Biochemist: The target is an antibiotic biosynthesis monooxygenase from Terriglobales: MDHAVVLDVHMEAVPGRELELEKALLALVAPTREEPGCLTYLLHRNQEHSGRFLFYEKFRDQAALEAHLATSHFQKFAALRAAGNDPVAVVTVTKWNVVE

The starting binder is a nanobody, numbered sequentially along its chain: QVQLQESGGGLVQAGGSLRLSCAASGSVGVIVQATWYRQAPGKQREWVATMYLGGGTEYASSVEGRFTLSRDNAKNTVYLQMNSLKPEDTAVYYCNLFLLYHLYWGQGTQVTVSS

Here is the predicted structure of the unmutated complex.
């Protein structure tokens, strides 16, 4: 699948804001899974650190990822973070190629 | 790794115009949202305007009709055109860019409007 865009997104909450971040991330899940170009969208919480989260995301192609970024639900998440009291302390985005 | 460079501030007489620029360099990718804030001396930071990925814009009521957002995707630059400036627009203006999950702030650019 040379066209698929595969991401993992690690996020760590600002201390004391773990539930707020989890709520914001959960709000993305159902609407994102309904996007025509979304193949996979899974939210995880770290077993040892309740303030650390992982999205595993797969989109049909680059255009599908860009459509996701333009959705009202993703724009709302972006605005929440930009509002001057961002609940996210750390974020790391890694892109992957499908091997098999 | 992304760096923001704000520019275009300065001293201008009331009724004048300025265009602020927020240029992103490095591994920028897609700009999901661009937001301008401003902070006047002794006041709290105030939202000015937001540009969304789909091209939609929103403005604070105090600037609507006078300020206009635009962008140049080839230069990874967002602009704030400020017309009919008033002394109350005097502030440090900050650019905020939301990229793929990463949030970046500029250092600020001073706008001073003399009466």
């Amino acid at each position: 699948m040379d066209h698929a865009v595969v991401l993992d997104v690690h996020m760590e909450a600002v201390p004391g804001r773990e539930l707020e971040l989890e709520k914001a991330l959960l709000a993305l899940v159902a609407p994102t899974r309904e996007e025509p170009g979304c193949l996979t969208y899974l939210l995880h919480r770290n077993q040892e650190h309740s303030g650390r989260f992982l999205f595993y995301e797969k989109f049909r192609d680059q255009a599908a990822l860009e459509a996701h970024l333009a959705t009202s639900h993703f724009q709302k998440f972006a605005a929440l973070r930009a509002a001057g009291n961002d609940p996210v302390a750390v974020v790391t985005v890694t892109k992957w190629n499908v091997v098999e | 790794q992304v760096q923001l460079q704000e520019s275009g501030g300065g001293l201008v007489q009331a009724g004048g115009s300025l265009r602020l620029s927020c240029a992103a360099s490095g591994s920028v990718g897609v700009i999901v949202q661009a937001t301008w804030y401003r902070q006047a001396p002794g006041k709290q930071r105030e939202w000015v305007a937001t540009m969304y990925l789909g091209g939609g814009t929103e403005y604070a009521s105090s600037v609507e009709g006078r300020f206009t957002l635009s962008r140049d995707n080839a230069k990874n630059t967002v602009y704030l055109q400020m017309n009919s400036l008033k002394p109350e627009d005097t502030a440090v203006y900050y650019c905020n860019l939301f990229l793929l999950y990463h949030l970046y702030w500029g250092q600020g650019t001073q706008v001073t409007v003399s009466s």

Where does it sit?

Structural biologist: Against the target's helical stretch from Leu65 to Ala83 and neighbouring strand residues, including Val9, Glu57 and Val93. All structures and binding changes here are computed, from a model that scores predicted interfaces, and none is measured.

Biochemist: With that nanobody as the reference, what about Tyr101 to Leu and Leu103 to Ile, in CDR3?

Structural biologist: The mutant is inferior by the score, and its placement is uncertain. Tyr101 normally lies among the target's Val9, Met11 and Phe74 and hydrogen-bonds to Tyr41 and Glu57. Leucine lacks the ring and hydroxyl, though the second mutation may also matter.

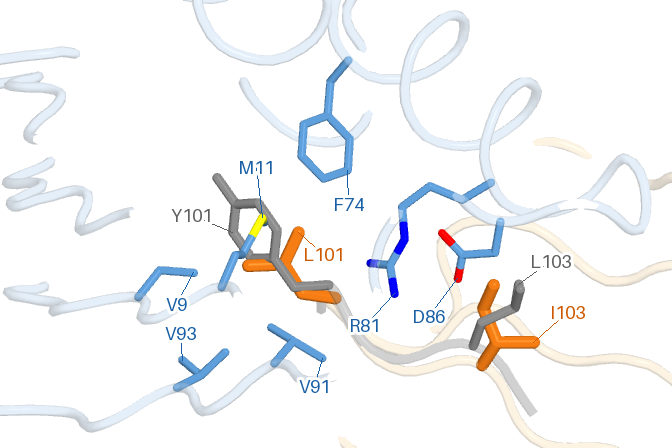
Tyr101 to Leu and Leu103 to Ile near the target's Phe74 and Asp86, with old side chains gray, new ones orange and target residues blue. Throughout, dashed lines are the polar contacts of just the one model drawn; the text counts only contacts that most of the models share.

Biochemist: In CDR1, Val30 to Ile, Ile31 to Leu and Gln33 to Tyr?

Structural biologist: That underperforms in silico. Gln33 hydrogen-bonds to the target's Gln75 and the Ala79 backbone, which tyrosine may not reproduce, but no reliable pose emerges to check.

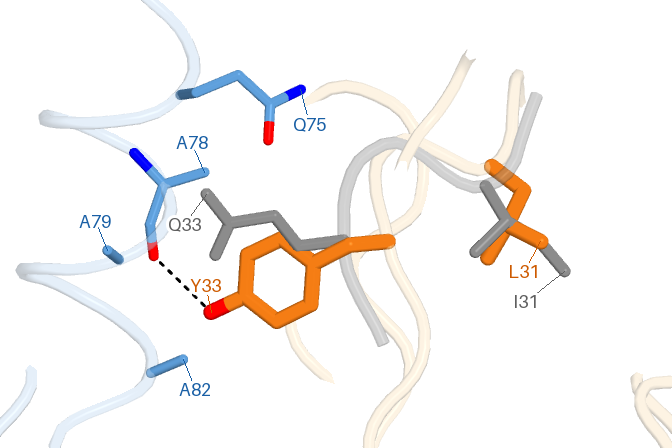
Gln33 to Tyr and Ile31 to Leu, with the target's Gln75 and Ala79.

Biochemist: Gln33 to Tyr with Phe98 to Ile?

Structural biologist: The score is essentially unchanged. Tyr33 trades hydrogen bonds for a seat on the target's Ala78, Ala79 and Ala82. In CDR3, Ile98 keeps Ala78 but loses Phe74, Phe77 and Arg81.

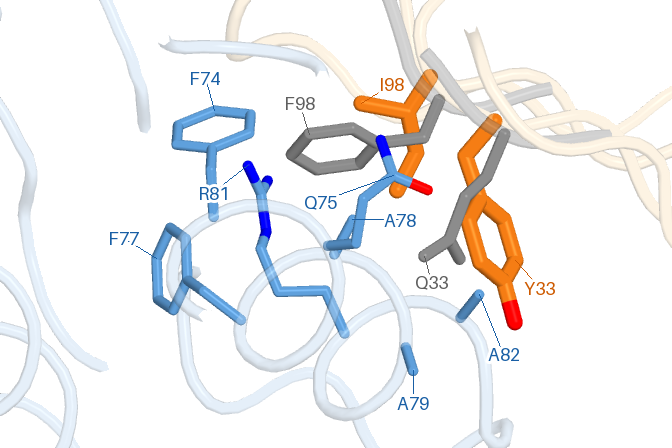
Gln33 to Tyr and Phe98 to Ile beside the target's Ala78 and Ala82.

Biochemist: Phe98 to Val and Tyr101 to Ile?

Structural biologist: Level with the reference in silico. Val98 touches only the target's Ala78. Ile101 loses the hydroxyl's bonds but nestles against Met11, Phe74, Phe77 and Val91, so hydrophobic packing may compensate.

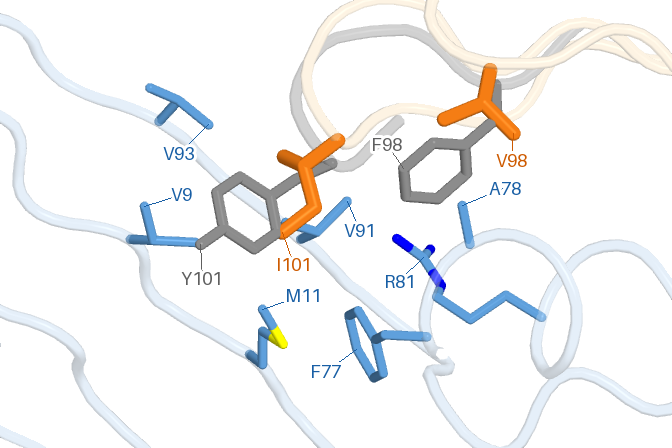
Tyr101 to Ile and Phe98 to Val near the target's Met11 and Ala78.

Biochemist: Tyr52 to Pro, Asn96 to Gly, Phe98 to Trp and Leu100 to Arg?

Structural biologist: Far inferior by the score, with no dependable pose. Arginine puts charge where leucine meets the target's Leu69 and Val93, while proline and glycine could disturb the loops. The causes can't be separated.

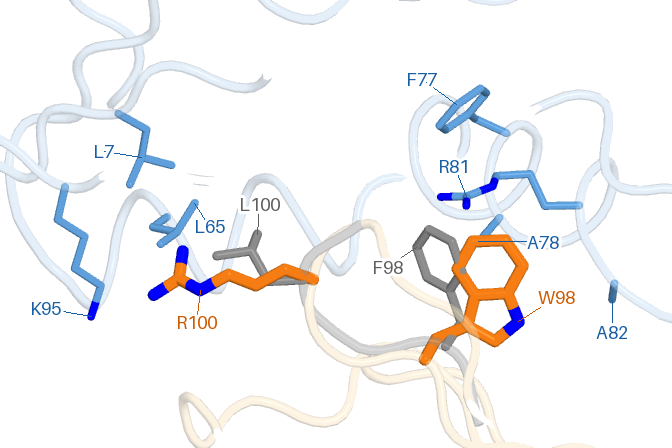
Phe98 to Trp and Leu100 to Arg near the target's Leu65 and Phe77.

Biochemist: Val30 to Ile, Ile31 to Leu and Phe98 to Ile?

Structural biologist: This outperforms in silico and becomes the reference. Ile30 keeps the target's Glu66 and Leu69 and also reaches Leu65. Leu31 makes no lasting contact, and Ile98 retains only Ala78. Each appeared earlier without a gain, so context seems important.

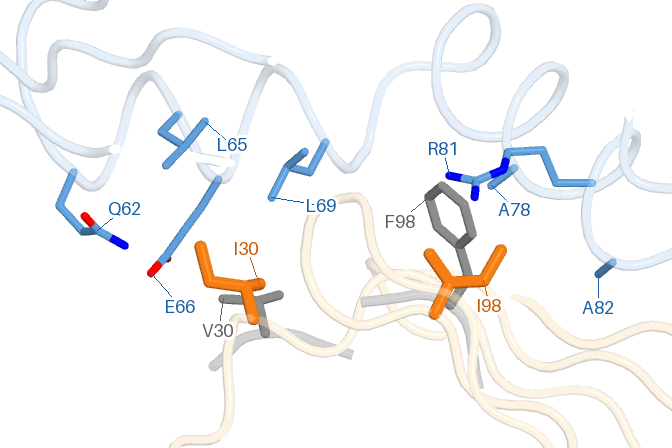
Val30 to Ile and Phe98 to Ile, with the target's Leu65, Leu69 and Ala78.

Biochemist: Gln33 to Tyr, Gly54 to Ala, Glu58 to Asp and Leu100 to Met?

Structural biologist: Superior by the score, so all are carried forward. Tyr33 covers the target's Ala78, Ala79 and Ala82, whose small side chains plausibly suit a flat ring. Met100 only grazes the Leu69 that leucine pressed against, and CDR2's Ala54 and Asp58 hold no contact. No single mutation can take the credit.

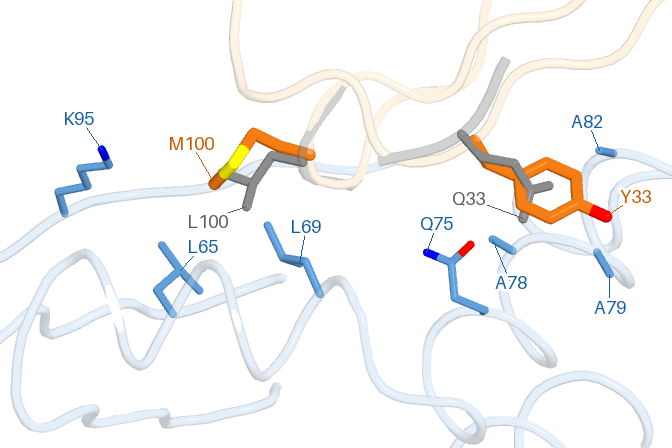
Gln33 to Tyr and Leu100 to Met near the target's Ala79 and Leu69.

Biochemist: Val32 to Ile, Tyr33 to Glu, Leu53 to Asp and Tyr101 to Leu?

Structural biologist: It underperforms badly in silico and can't be placed reliably. Acids replace residues lying on the target's alanines and Leu69, probably poor surroundings for charge, and the Tyr101 hydroxyl goes too.

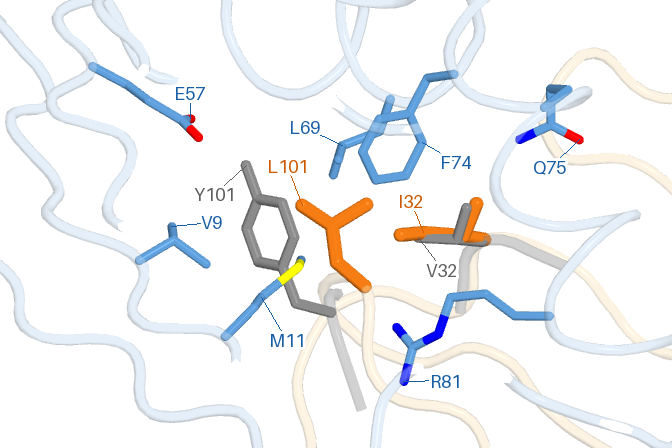
Tyr101 to Leu and Val32 to Ile, overlaid on the earlier pose near the target's Glu57 and Phe74.

Biochemist: Thr35 to Ala and Tyr101 to His?

Structural biologist: By the score, far inferior. His101 keeps the target's Val9, Phe74 and Val93 but loses the bond to Glu57, and Ala35 gives up a faint touch on Ala82. Isoleucine also lacked that bond, so histidine's polarity in a greasy pocket may contribute.

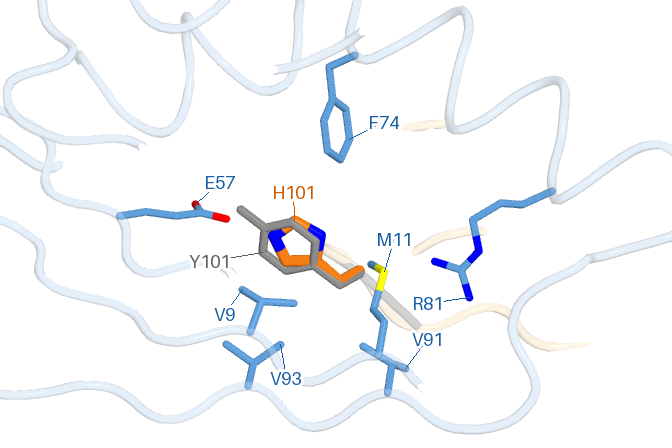
Tyr101 to His among the target's Val9, Glu57 and Phe74.

Biochemist: Tyr33 to Arg, Ala54 to Glu and His102 to Asn?

Structural biologist: That underperforms heavily in silico, although Tyr101 gains contacts. Arg33 bonds to the target's Gln75 but leaves Ala78 and Ala82. Asn102 loses histidine's hydrogen bond to the Val91 backbone, and Glu54 finds no partner.

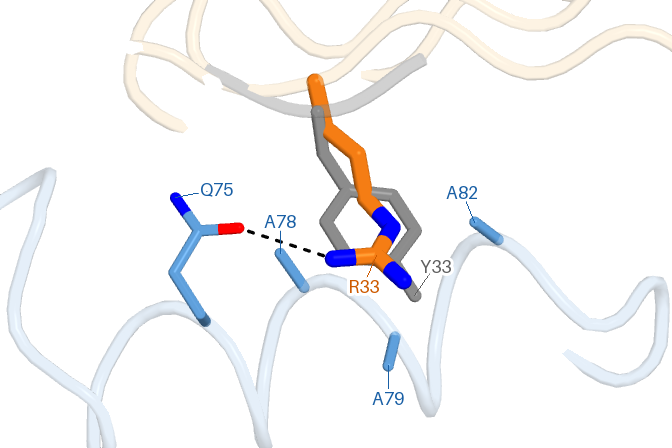
Tyr33 to Arg beside the target's Gln75 and Ala79.

Biochemist: Val32 to Ile, Leu53 to Arg, Met100 to Ser and Tyr101 to Gly?

Structural biologist: Far inferior by the score, with an unresolved pose. Glycine would empty the pocket by the target's Phe74, and arginine brings charge to Leu69 and Ala70. Either could be costly.

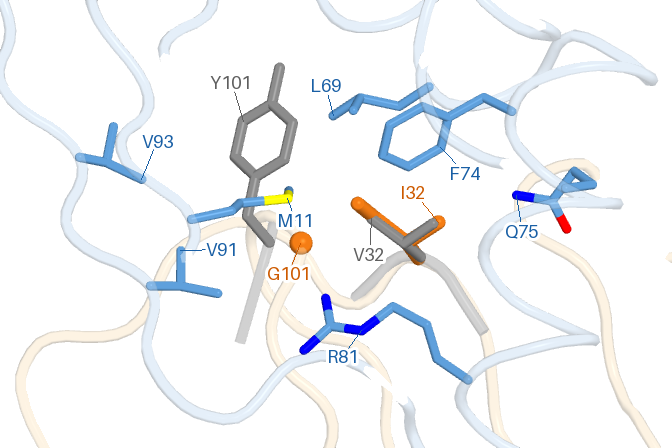
Tyr101 to Gly and Val32 to Ile, overlaid on the earlier pose near the target's Leu69 and Phe74.

Biochemist: Ile30 to Tyr and Ala54 to Gln?

Structural biologist: The pair underperforms in silico. Tyr30 keeps the target's Glu66 and Leu69, and Gln54 adds a hydrogen bond to the Ala70 backbone, so the contacts don't explain the drop.

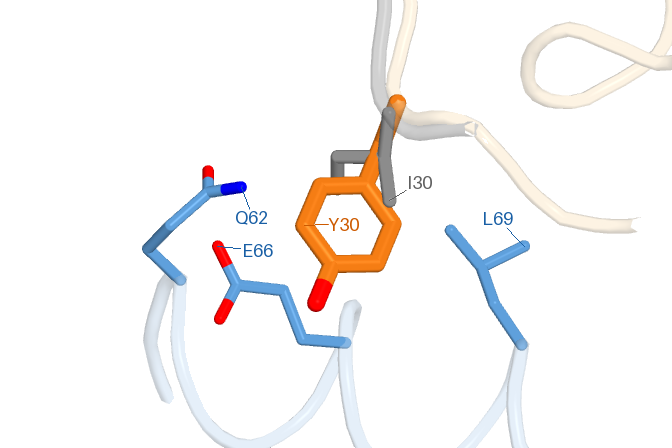
Ile30 to Tyr by the target's Glu66 and Leu69.

Biochemist: Tyr52 to Gly and Tyr101 to Thr?

Structural biologist: Inferior by the score. Position 52 brushes the target's Gln75 either way. Thr101 meets Met11 but loses Val9, Phe74, Val93 and the Glu57 bond, probably being too small for the pocket.

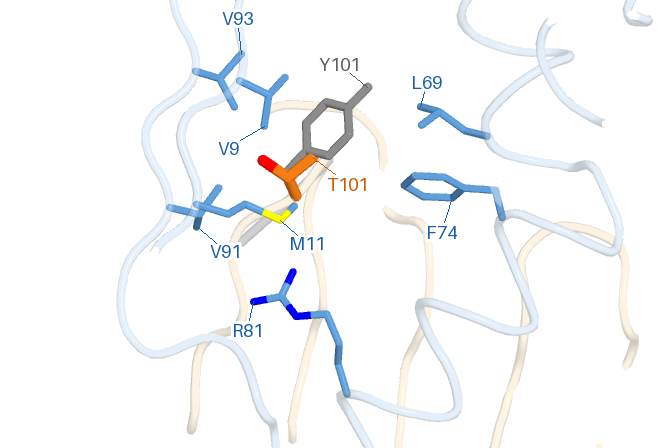
Tyr101 to Thr near the target's Met11 and Phe74.

Biochemist: Ile30 to Ala and Met100 to Gln?

Structural biologist: In silico it underperforms by a wide margin. Ala30 no longer reaches the target's Glu66 or Leu69. Gln100 does meet Leu69, but a polar amide is probably a poor partner for it.

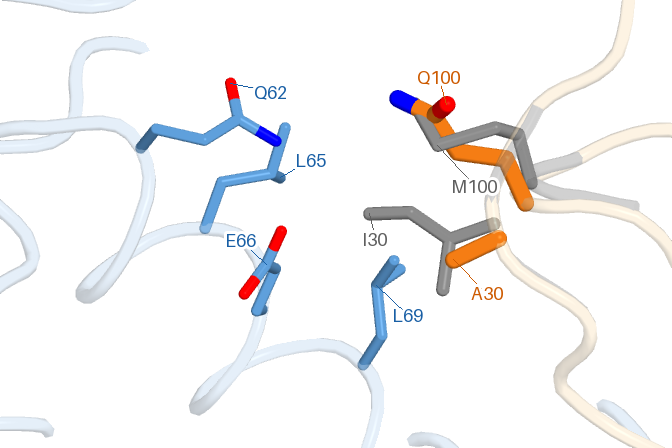
Met100 to Gln and Ile30 to Ala near the target's Glu66 and Leu69.

Biochemist: Ile30 to Gly, Tyr33 to Asp, Asn96 to Gln and Ile98 to Val?

Structural biologist: Far inferior by the score, and no pose is trustworthy. Glycine removes the side chain facing the target's Glu66 and Leu69, and aspartate puts charge by the alanines, both plausible costs.

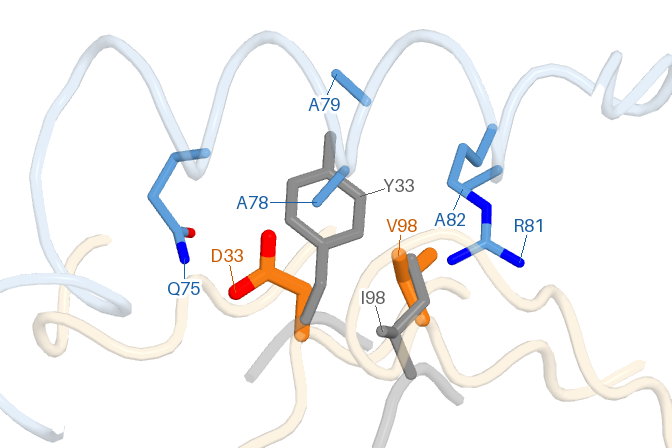
Tyr33 to Asp and Ile98 to Val, overlaid on the earlier pose by the target's Ala78 and Ala82.

Biochemist: Ile30 to Leu and Tyr52 to His?

Structural biologist: This outperforms in silico and is the new reference. Leu30 keeps the target's Glu66 and releases Leu69, which the nanobody's Met100 and Tyr101 now press against. His52 hydrogen-bonds to the target's Gln75. Either change could be responsible.

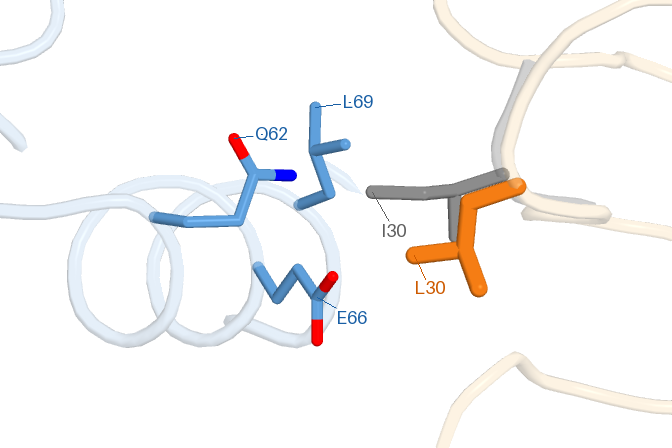
Ile30 to Leu beside the target's Glu66 and Leu69.

Biochemist: Leu30 to Ile, Tyr33 to Ile and Leu103 to Ile?

Structural biologist: Far inferior by the score. Ile30 regains the target's Leu69, the others keep their partners, and the nanobody's Asn96 loses Ala82. That hardly explains so large a fall, though β-branched side chains may fit less well.

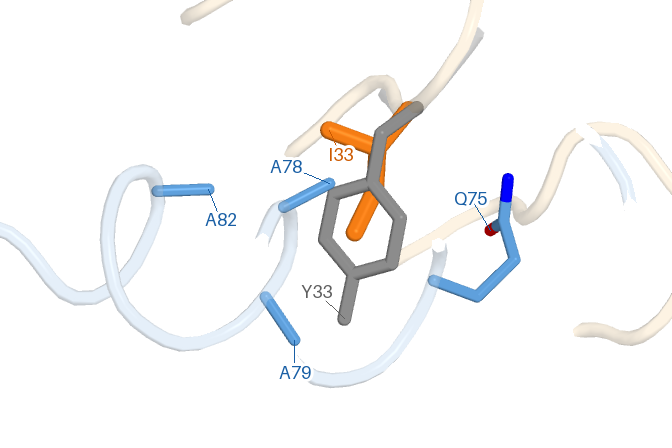
Tyr33 to Ile over the target's Ala78, Ala79 and Ala82.

Biochemist: His52 to Tyr and Leu99 to Phe?

Structural biologist: Superior by the score, and both join the reference. Tyr52 gives up the bond to the target's Gln75, so that bond looks dispensable. Phe99 has no stable target contact. It might support CDR3's shape, but the contacts leave the gain unexplained.

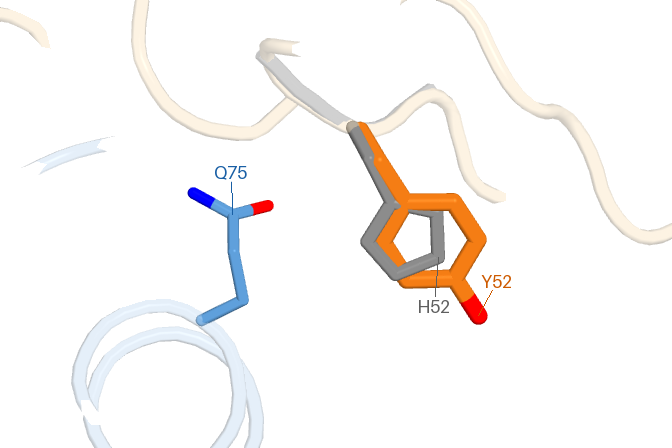
His52 to Tyr next to the target's Gln75.

Biochemist: Leu30 to His and His102 to Phe?

Structural biologist: It underperforms sharply in silico. His30 still meets the target's Glu66. Phe102 spreads over Val91, Thr92 and Val93 but cannot make histidine's bond to the Val91 backbone. The nanobody's Met100 and Tyr101 also lose the target's Leu69, suggesting that CDR3 shifts.

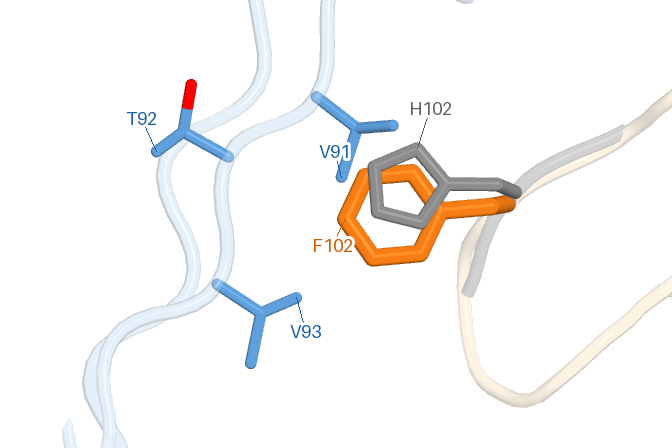
His102 to Phe along the target's Val91, Thr92 and Val93.

Biochemist: Which design is best overall?

Structural biologist: The reference with Phe99, far superior to the start by the score and with a confidently predicted interface: QVQLQESGGGLVQAGGSLRLSCAASGSVGLLVYATWYRQAPGKQREWVATMYLAGGTDYASSVEGRFTLSRDNAKNTVYLQMNSLKPEDTAVYYCNLIFMYHLYWGQGTQVTVSS

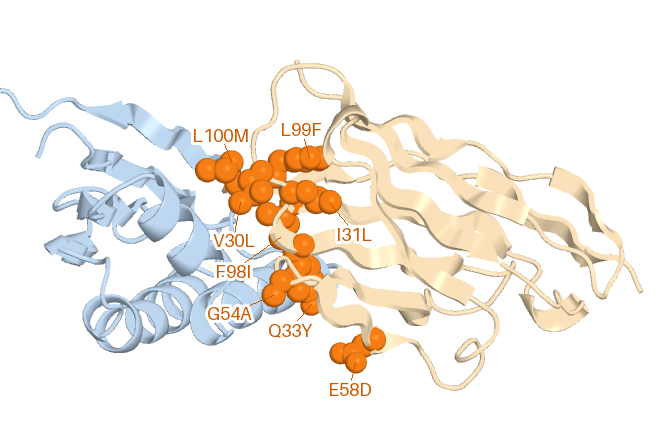
The final complex, target pale blue and nanobody pale orange, with side chains that differ from the start as orange spheres.

Biochemist: So what does this target want?

Structural biologist: The predictions favor a large hydrophobic residue at nanobody position 101. Tyrosine fills the pocket formed by the target's Leu7, Val9, Leu69, Phe74 and Val93 and bonds to Glu57, though isoleucine is tolerated in one background. They also favor His102 bonding to the target's Val91 backbone, and Tyr33 lying over its helical alanines.

Nonpolar Val32, Leu53 and Met100 cover the target's Leu69, Leu30 meets its Glu66, and isoleucine suffices at 98, against its Ala78. The predictions argue against charge at 33, 53 or 100, very small or ring-bearing residues at 30, small or more polar ones at 101, and replacing His102. Since the mutations come in groups, these preferences are inferences.